Interviewer: The target is DNA-deoxyinosine glycosylase from Flavobacteriaceae, possibly just one domain of it, with this sequence: MKTSFQPLITNQTHSLFLGTLPSEKSLDKQQYYAHPQNKFWRLFYAVFNKTYEENYLKRIEFLQEKGFGLWDVLHTAEREGSLDTAIKNYELNDFEGLLKKYPSIKQLYFTSKQAYLWYYKHYKNNLEVALIVLASPSPANARLSYEQKLEDWKLKMKL

The starting design is a minibinder with this sequence: MTDQERYKELKKELEALLKKHKAKGNKQKVTRIKVMLEMLEESEDNPEKLKSDLEMQEDFKKDFQ

A model of the two together, with the target as the first chain:
Amino acid sequence: MKTSFQPLITNQTHSLFLGTLPSEKSLDKQQYYAHPQNKFWRLFYAVFNKTYEENYLKRIEFLQEKGFGLWDVLHTAEREGSLDTAIKNYELNDFEGLLKKYPSIKQLYFTSKQAYLWYYKHYKNNLEVALIVLASPSPANARLSYEQKLEDWKLKMKL
Amino acid sequence: MTDQERYKELKKELEALLKKHKAKGNKQKVTRIKVMLEMLEESEDNPEKLKSDLEMQEDFKKDFQ
């Protein structure tokens, strides 16, 4: 059984980044996007033309200062075996409740197509938020270079 | 059946479903199928990701039958 982290959101958050579930490395470290080869944090800093910050808590402060939050689409899920082959017995996070509590959130940025498909299956366009799919920062997305991912993020985040 | 053979078969099925739902004007299903096709293309060269994506998409495909 894997459980997603608590959301990192403030009353100033206008945009929420969403994955499907934390990676194994993220669960081990209890940090969002902790895999050393995941480009999430480097891309985020590069979008704002800022030098990468090595300290996780300072990265969270910077992300929140820019009006962004962090969560995942699935609350809990099970996988059979040692490989990430199938999701079973899943529960989604309650986005209707979240968006009522934080009405300043107007954009959902999905960091994977899987996260978008899980969200859309259950919520479609029924909540008053924009749905935006970003080039995945995961090392599994080897088809795009770092520069192509950055170009995609700059275009879609409209900074 | 190998994961690559499953990939080719699933891609053909999704392309047929895309054409069907475009003809019906079902914009929500068209949007979902397009994202699924893009996801499969991105996973083609990554065996671990492909295996996971195939399992998920076989389940999601049922929504379009």
């Amino acid at each position: 059984m894997k459980t997603s982290f608590q959301p990192l959101i403030t009353n100033q958050t206008h945009s929420l980044f969403l994955g499907t579930l934390p990676s194994e490395k993220s669960l081990d470290k209890q940090q969002y996007y902790a895999h050393p080869q995941n480009k999430f944090w480097r891309l985020f800093y590069a979008v704002f033309n800022k030098t990468y910050e090595e300290n996780y808590l300072k990265r969270i402060e910077f992300l929140q200062e820019k009006g962004f939050g962090l969560w995942d689409v699935l609350h809990t899920a099970e996988r059979e075996g040692s490989l990430d082959t199938a999701i079973k017995n899943y529960e989604l996070n309650d986005f209707e409740g979240l968006l009522k509590k934080y009405p300043s959130i107007k954009q959902l940025y999905f960091t994977s197509k899987q996260a978008y498909l899980w969200y859309y299956k259950h919520y479609k366009n029924n909540l008053e938020v924009a749905l935006i799919v970003l080039a995945s920062p995961s090392p599994a997305n080897a088809r795009l270079s770092y520069e192509q991912k950055l170009e995609d993020w700059k275009l879609k985040m409209k900074l | 059946m190998t994961d690559q053979e499953r990939y080719k078969e699933l891609k053909k099925e999704l392309e047929a479903l895309l054409k069907k739902h475009k003809a019906k004007g079902n914009k929500q299903k068209v949007t979902r199928i397009k994202v699924m096709l893009e996801m499969l293309e991105e996973s083609e060269d990554n065996p671990e990701k492909l295996k996971s994506d195939l399992e998920m998409q076989e389940d999601f495909k049922k929504d379009f039958q």

Designer: All structures and effects here come from computational prediction, and none is confirmed by experiment.

Interviewer: The first trial makes Q28H+F60Y in the binder. What happens?

Designer: The pair is predicted to be very helpful. In the binder's second helix, Q28 only grazes the target's Y120 and K124, whereas H28 rests against Y120 and N125 and hydrogen-bonds to N125. Histidine offers both a flat ring and polar nitrogens, which may suit that mixed surface. In the third helix, Y60 keeps the contacts F60 has with the target's L117 and K121 but loses W118. Neither mutation can take the credit alone. Both carry forward, and this design becomes the reference, the best so far, on which the next trial builds.

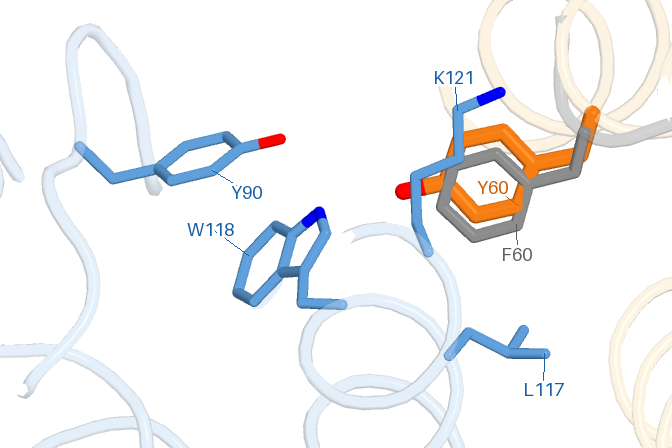
F60Y near the target's Y90, L117, W118 and K121, with the old binder laid onto the new pose, the old side chain gray, the new one orange and target residues blue. Dashes in these pictures mark polar contacts in a single prediction; the text goes by what most predictions agree on, which may be fewer bonds.

Interviewer: What does R32K do in the second helix?

Designer: It is predicted to be very harmful, so R32 stays. The arginine lies against the target's Y116 and Y120, close to the like charge of K121. Lysine keeps only Y120. Both residues are positive, so the likely difference is shape: arginine ends in a broad, flat group that can lie against aromatic rings, and lysine does not.

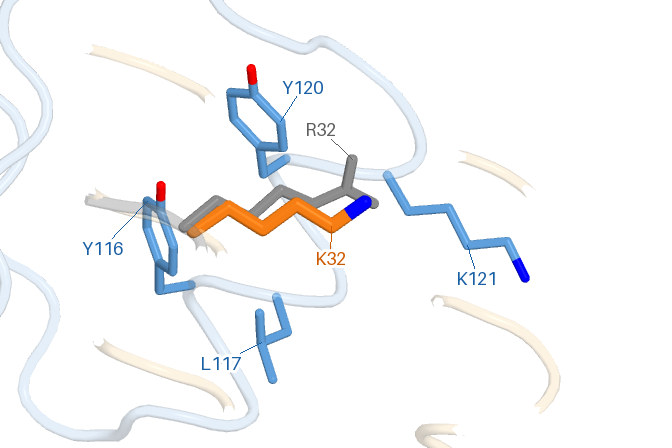
R32K with the target's Y116, L117, Y120 and K121.

Interviewer: And H28L+D53E?

Designer: Together they are predicted to be severely harmful, and both are dropped. The binder has no reliable placement, so there are no new contacts to read. Leucine cannot make H28's hydrogen bond to the target's N125, while D53, in the third helix, only brushes the target's Q114 in the reference. This trial cannot divide the blame.

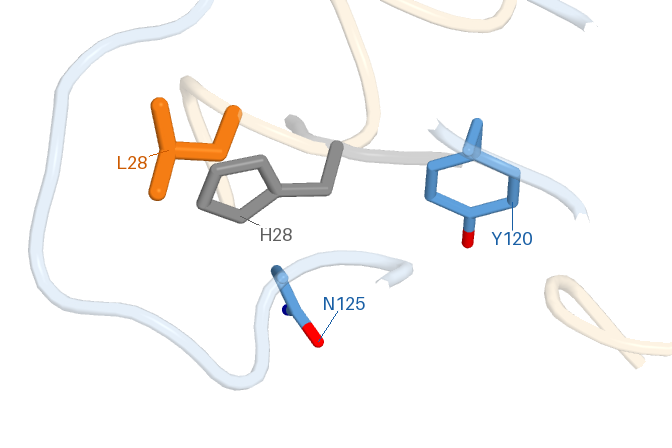
H28L with the target's Y120 and N125.

Interviewer: How does M39I fare?

Designer: The swap is predicted to be strongly harmful. M39, in the second helix, lies against the target's K113 and Q114. Isoleucine keeps K113 but trades Q114 for L117. New contacts appear elsewhere, including a salt bridge from the binder's D59 to the target's K121, without making up for it. A short, branched side chain may fit this spot less well than flexible methionine, which stays.

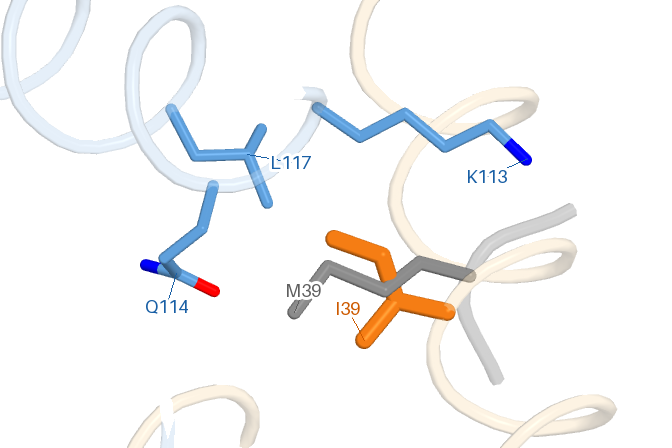
M39I with the target's K113, Q114 and L117.

Interviewer: What about H28N by itself?

Designer: That is predicted to be harmful. Asparagine only skims the target's Y120 and N125, and the hydrogen bond to N125 disappears. Like the original glutamine, it has a polar amide but makes little contact. I infer that polarity is not enough here and that histidine's ring matters, so H28 remains.

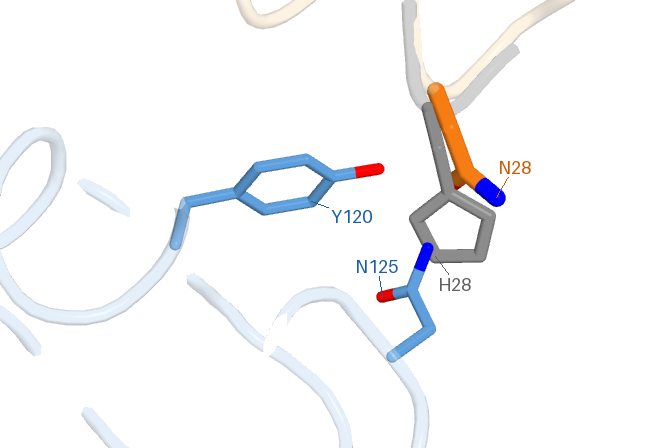
H28N with the target's Y120 and N125.

Interviewer: Next is R32W+E42Y, both in the second helix.

Designer: This combination is predicted to be very harmful, leaving the binder's position uncertain. In the reference, E42 forms salt bridges with the target's K113 and R143, which neutral tyrosine cannot replace. Tryptophan may also be too bulky for R32's place beside the target's Y116 and Y120. Either could be responsible, and neither is kept.

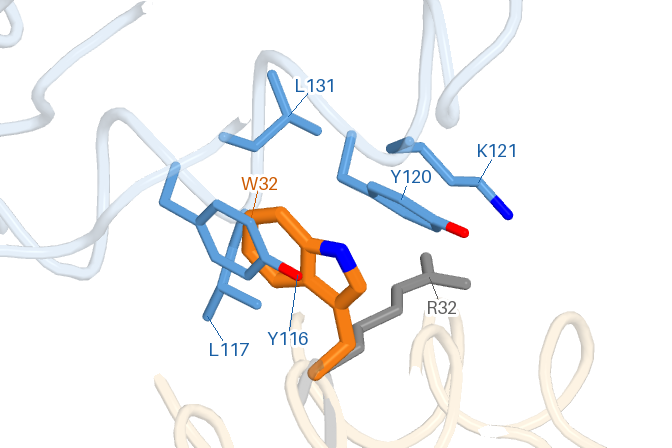
R32W with the target's Y116, L117, Y120, K121 and L131, the variant laid onto the earlier design's pose.

Interviewer: What happens with D53E alone?

Designer: Even alone it is predicted to be highly harmful. D53's faint touch on the target's Q114 goes, and glutamate finds no lasting partner. Other contacts actually appear, such as a salt bridge from the binder's E38 to the target's K113, so the contacts don't explain the loss. D53 stays. This also means the H28L+D53E result cannot be pinned on leucine.

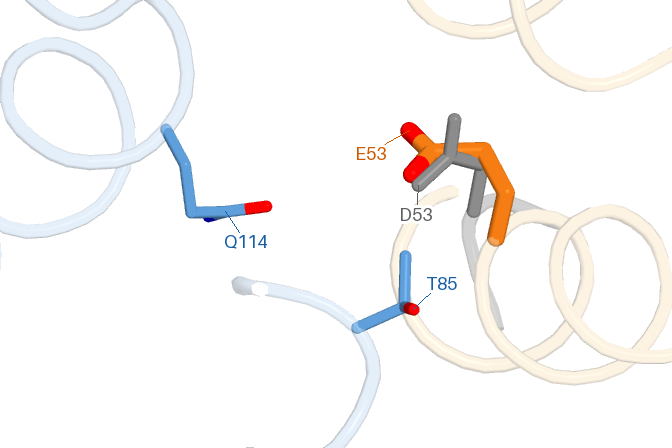
D53E with the target's T85 and Q114.

Interviewer: And D63S, near the end of the third helix?

Designer: It is predicted to be harmful by a wide margin. D63 forms a salt bridge with the target's K121. Serine, short and uncharged, holds on to nothing there. The binder shifts, and its K49 loses contact with the target's T85. That suggests the charge pair helps position the whole helix, and the reference keeps it.

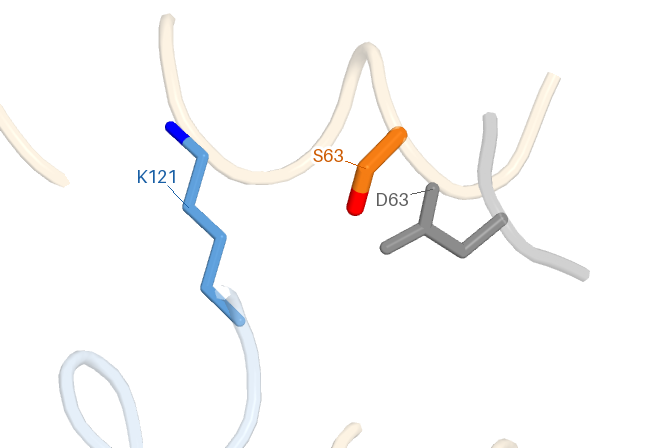
D63S with the target's K121.

Interviewer: What does D53N do?

Designer: This one is predicted to be harmful, though less so than D53E. Asparagine is about the size of aspartate but neutral, and it too loses the light contact with the target's Q114. Both length and charge may matter, perhaps within the binder itself, but the interface offers no clear reason. Aspartate is retained.

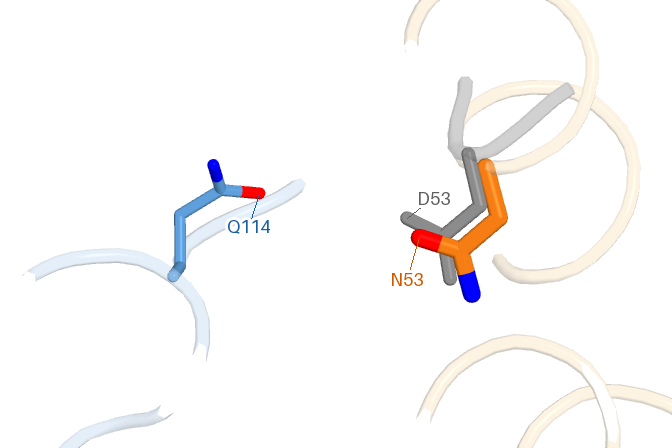
D53N with the target's Q114.

Interviewer: How about M39W?

Designer: Tryptophan is predicted to be very harmful here. Where methionine fits against the target's K113 and Q114, the variant has no dependable binding arrangement at all. A large, rigid ring system plausibly cannot be accommodated, although that is an inference without a trustworthy structure. M39 stays.

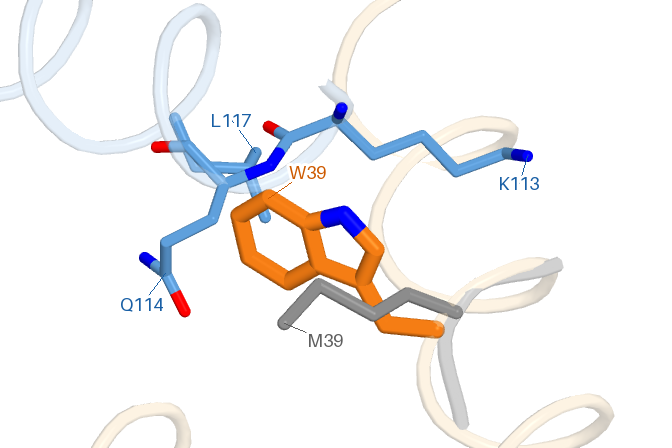
M39W with the target's K113, Q114 and L117, the variant laid onto the earlier design's pose.

Interviewer: What is the effect of R32F?

Designer: R32F is predicted to be helpful, and it joins the reference. Phenylalanine keeps arginine's contacts with the target's Y116 and Y120, adds L117, and removes a positive charge from beside K121. Nearby, the binder's M56 gains contact with Q114 and L117, while its Y60 lets go of L117. Taken with the lysine result, this suggests that the patch favors a flat side chain covering both tyrosines and has no need of the charge.

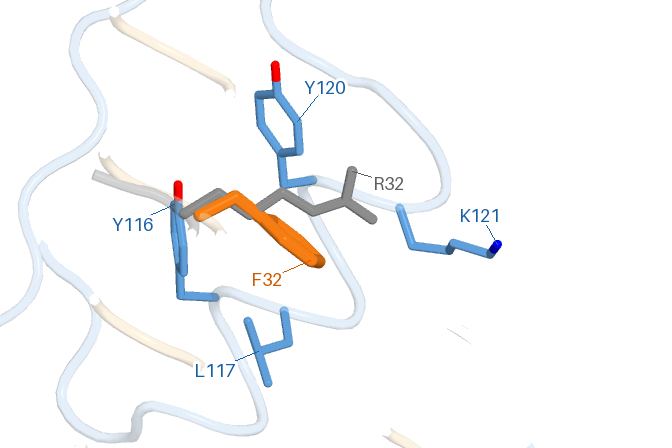
R32F with the target's Y116, L117, Y120 and K121.

Interviewer: Then M56Q, in the third helix?

Designer: It is predicted to be helpful and is carried into the reference. Methionine leans against the target's Q114 and L117. Glutamine gives up that packing and hydrogen-bonds to Q114, while the binder's M39 picks up L117. The likely benefit is that the target's amide gains a polar partner while its leucine remains covered.

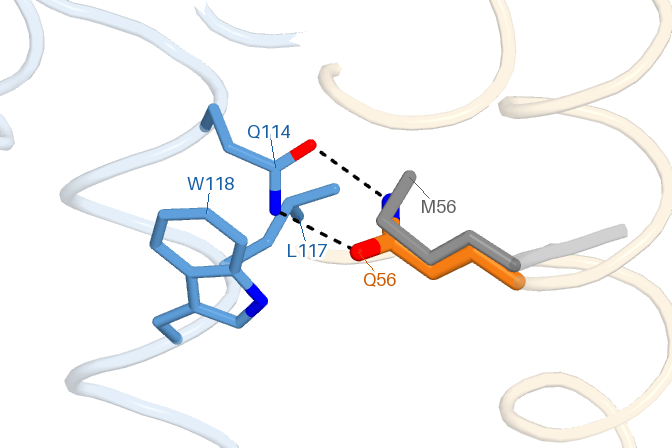
M56Q with the target's Q114, L117 and W118.

Interviewer: What comes of E9K+T31N?

Designer: The pair is predicted to be harmless, with no real gain, so the reference stands. Position 9, in the first helix, makes no sustained contact with the target with either charge. In the second helix, N31 hydrogen-bonds to the target's Y116, which T31 only grazes. An added hydrogen bond need not improve a design, perhaps because water serves an exposed group about as well.

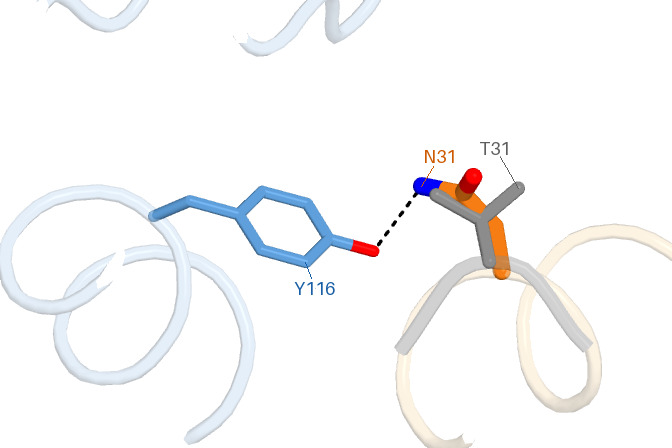
T31N with the target's Y116.

Interviewer: And K29P+T31N?

Designer: These are also predicted to be harmless, and are not adopted. Position 29 brushes the target's Y120 as either lysine or proline, and this time N31 only brushes Y116, so its hydrogen bond is not consistent. Proline often disrupts helices, but may be tolerated here because it sits near the start of one.

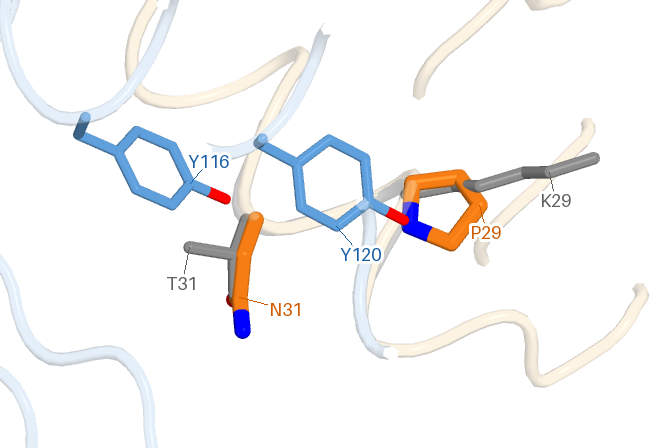
T31N and K29P with the target's Y116 and Y120.

Interviewer: What does M39K do?

Designer: Lysine is predicted to be strongly harmful. M39 now touches the target's K113, Q114 and L117. K39 keeps K113 and Q114, even hydrogen-bonding to Q114, but loses L117 and brings a positive charge near K113. With the isoleucine and tryptophan results, this points to a need for a slender, flexible, nonpolar side chain. Methionine remains.

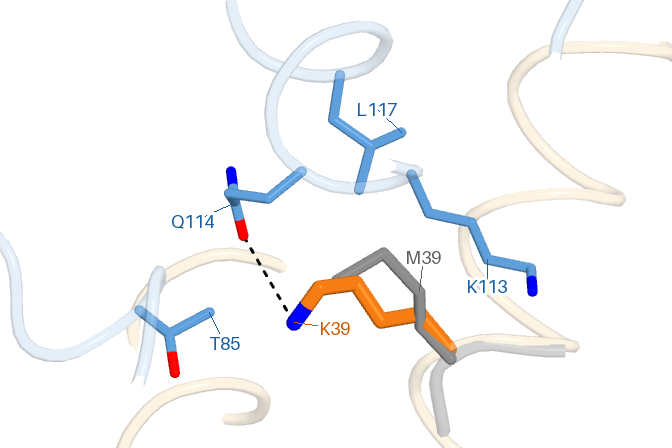
M39K with the target's T85, K113, Q114 and L117.

Interviewer: How does V35M turn out?

Designer: It is predicted to be harmful, so valine stays. V35, in the second helix, nestles against the target's K113, Y116 and L117. Methionine keeps K113 and Y116 but reaches toward V133, on a target strand, and leaves L117. Compact valine seems to fill this spot better than a longer chain that extends beyond it.

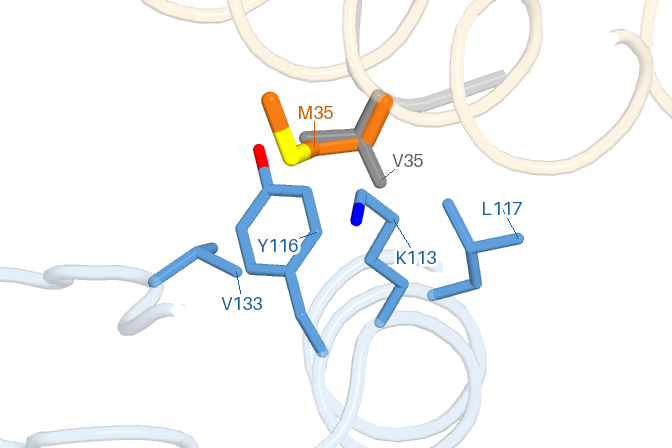
V35M with the target's K113, Y116, L117 and V133.

Interviewer: What about K49L+Y60R, both in the third helix?

Designer: The two together are predicted to be very harmful, and neither is kept. K49 rests against the target's T85, whereas leucine contacts L83. Y60 lies along the target's K121, whereas arginine turns to L117 and hydrogen-bonds to Q114. The binder's M39 also loses L117. Replacing a ring with a positive charge near K121 may be costly, but I cannot separate that from the change at 49.

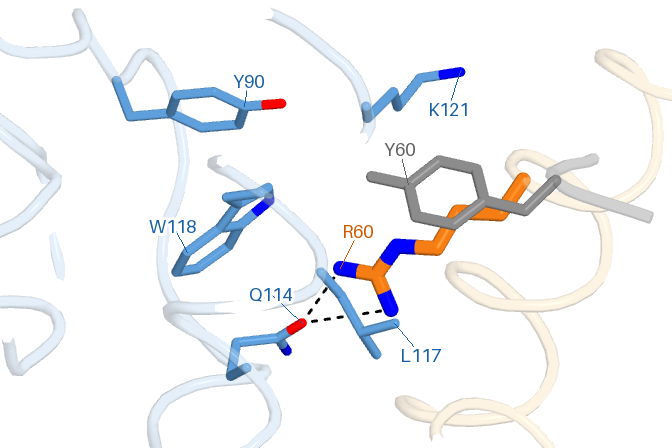
Y60R with the target's Y90, Q114, L117, W118 and K121.

Interviewer: And E44K?

Designer: The charge reversal is predicted to be harmless. This position in the second helix has no persistent contact with the target before or after, which probably explains the indifference. With nothing gained, the reference is unchanged.

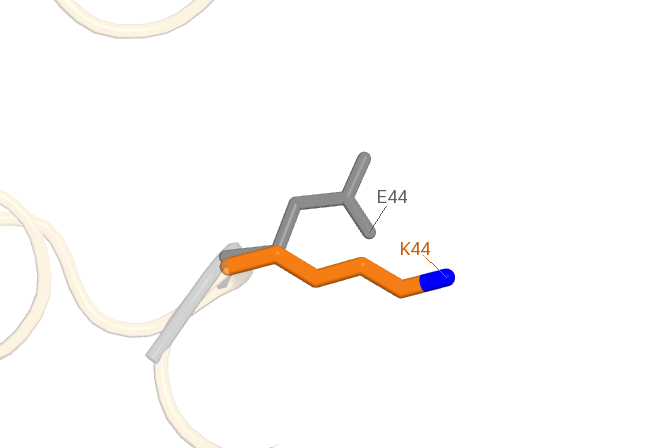
E44K, with no target residue close enough to be drawn.

Interviewer: What happens with K19A+T31N?

Designer: That pair is predicted to be harmless, leaving things about level, and is not carried forward. Neither lysine nor alanine at 19, in the first helix, engages the target. N31 again hydrogen-bonds to the target's Y116, yet none of the combinations containing it improves on the reference.

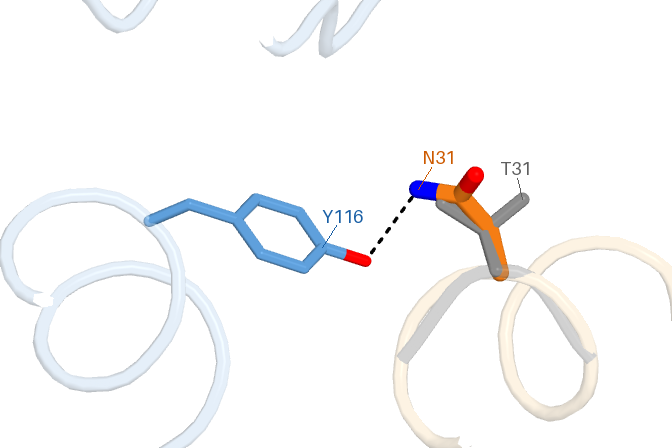
T31N with the target's Y116.

Interviewer: Which design is best overall?

Designer: The one carrying Q28H+R32F+M56Q+F60Y, which is predicted to be far better than the start and has a confidently modelled interface. Its sequence is: MTDQERYKELKKELEALLKKHKAKGNKHKVTFIKVMLEMLEESEDNPEKLKSDLEQQEDYKKDFQ

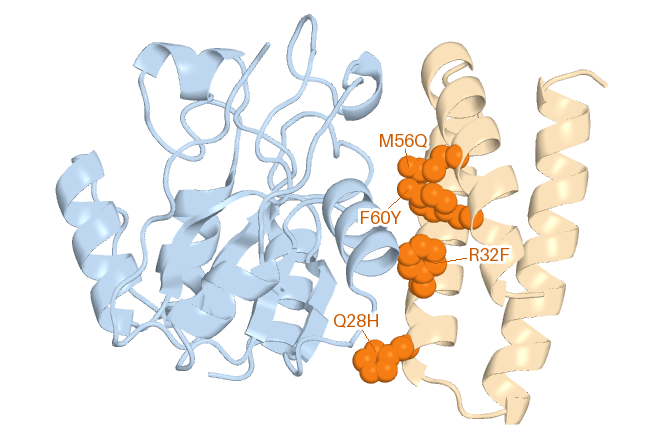
The whole final complex, with the target pale blue, the binder pale orange and the side chains that differ from the start as orange spheres.

Interviewer: So what does this target want from a binder?

Designer: The predictions favor close coverage of the target's helical face from K113 to K121 by the binder's second and third helices. The nonpolar center suits a flat, uncharged F32 against the target's Y116, L117 and Y120, a compact V35 and a flexible M39, with the binder's M36 also touching L117.

Around that center, they favor particular polar partners: H28 for the target's N125, Q56 for its Q114, and acidic D63 for its K121. The best design also pairs E38 and E42 with the target's K113 and lays Y60 along K121, though the individual worth of those binder residues is not isolated. D53 is best left alone, for reasons its contacts do not reveal.

The predictions argue against lysine at 32, branching, bulk or positive charge at 39, a longer chain at 35, asparagine at 28, and losing the acid at 63. The changes tried at binder positions 9, 19, 29, 31 and 44, on the margin of the interface or away from it, make little predicted difference.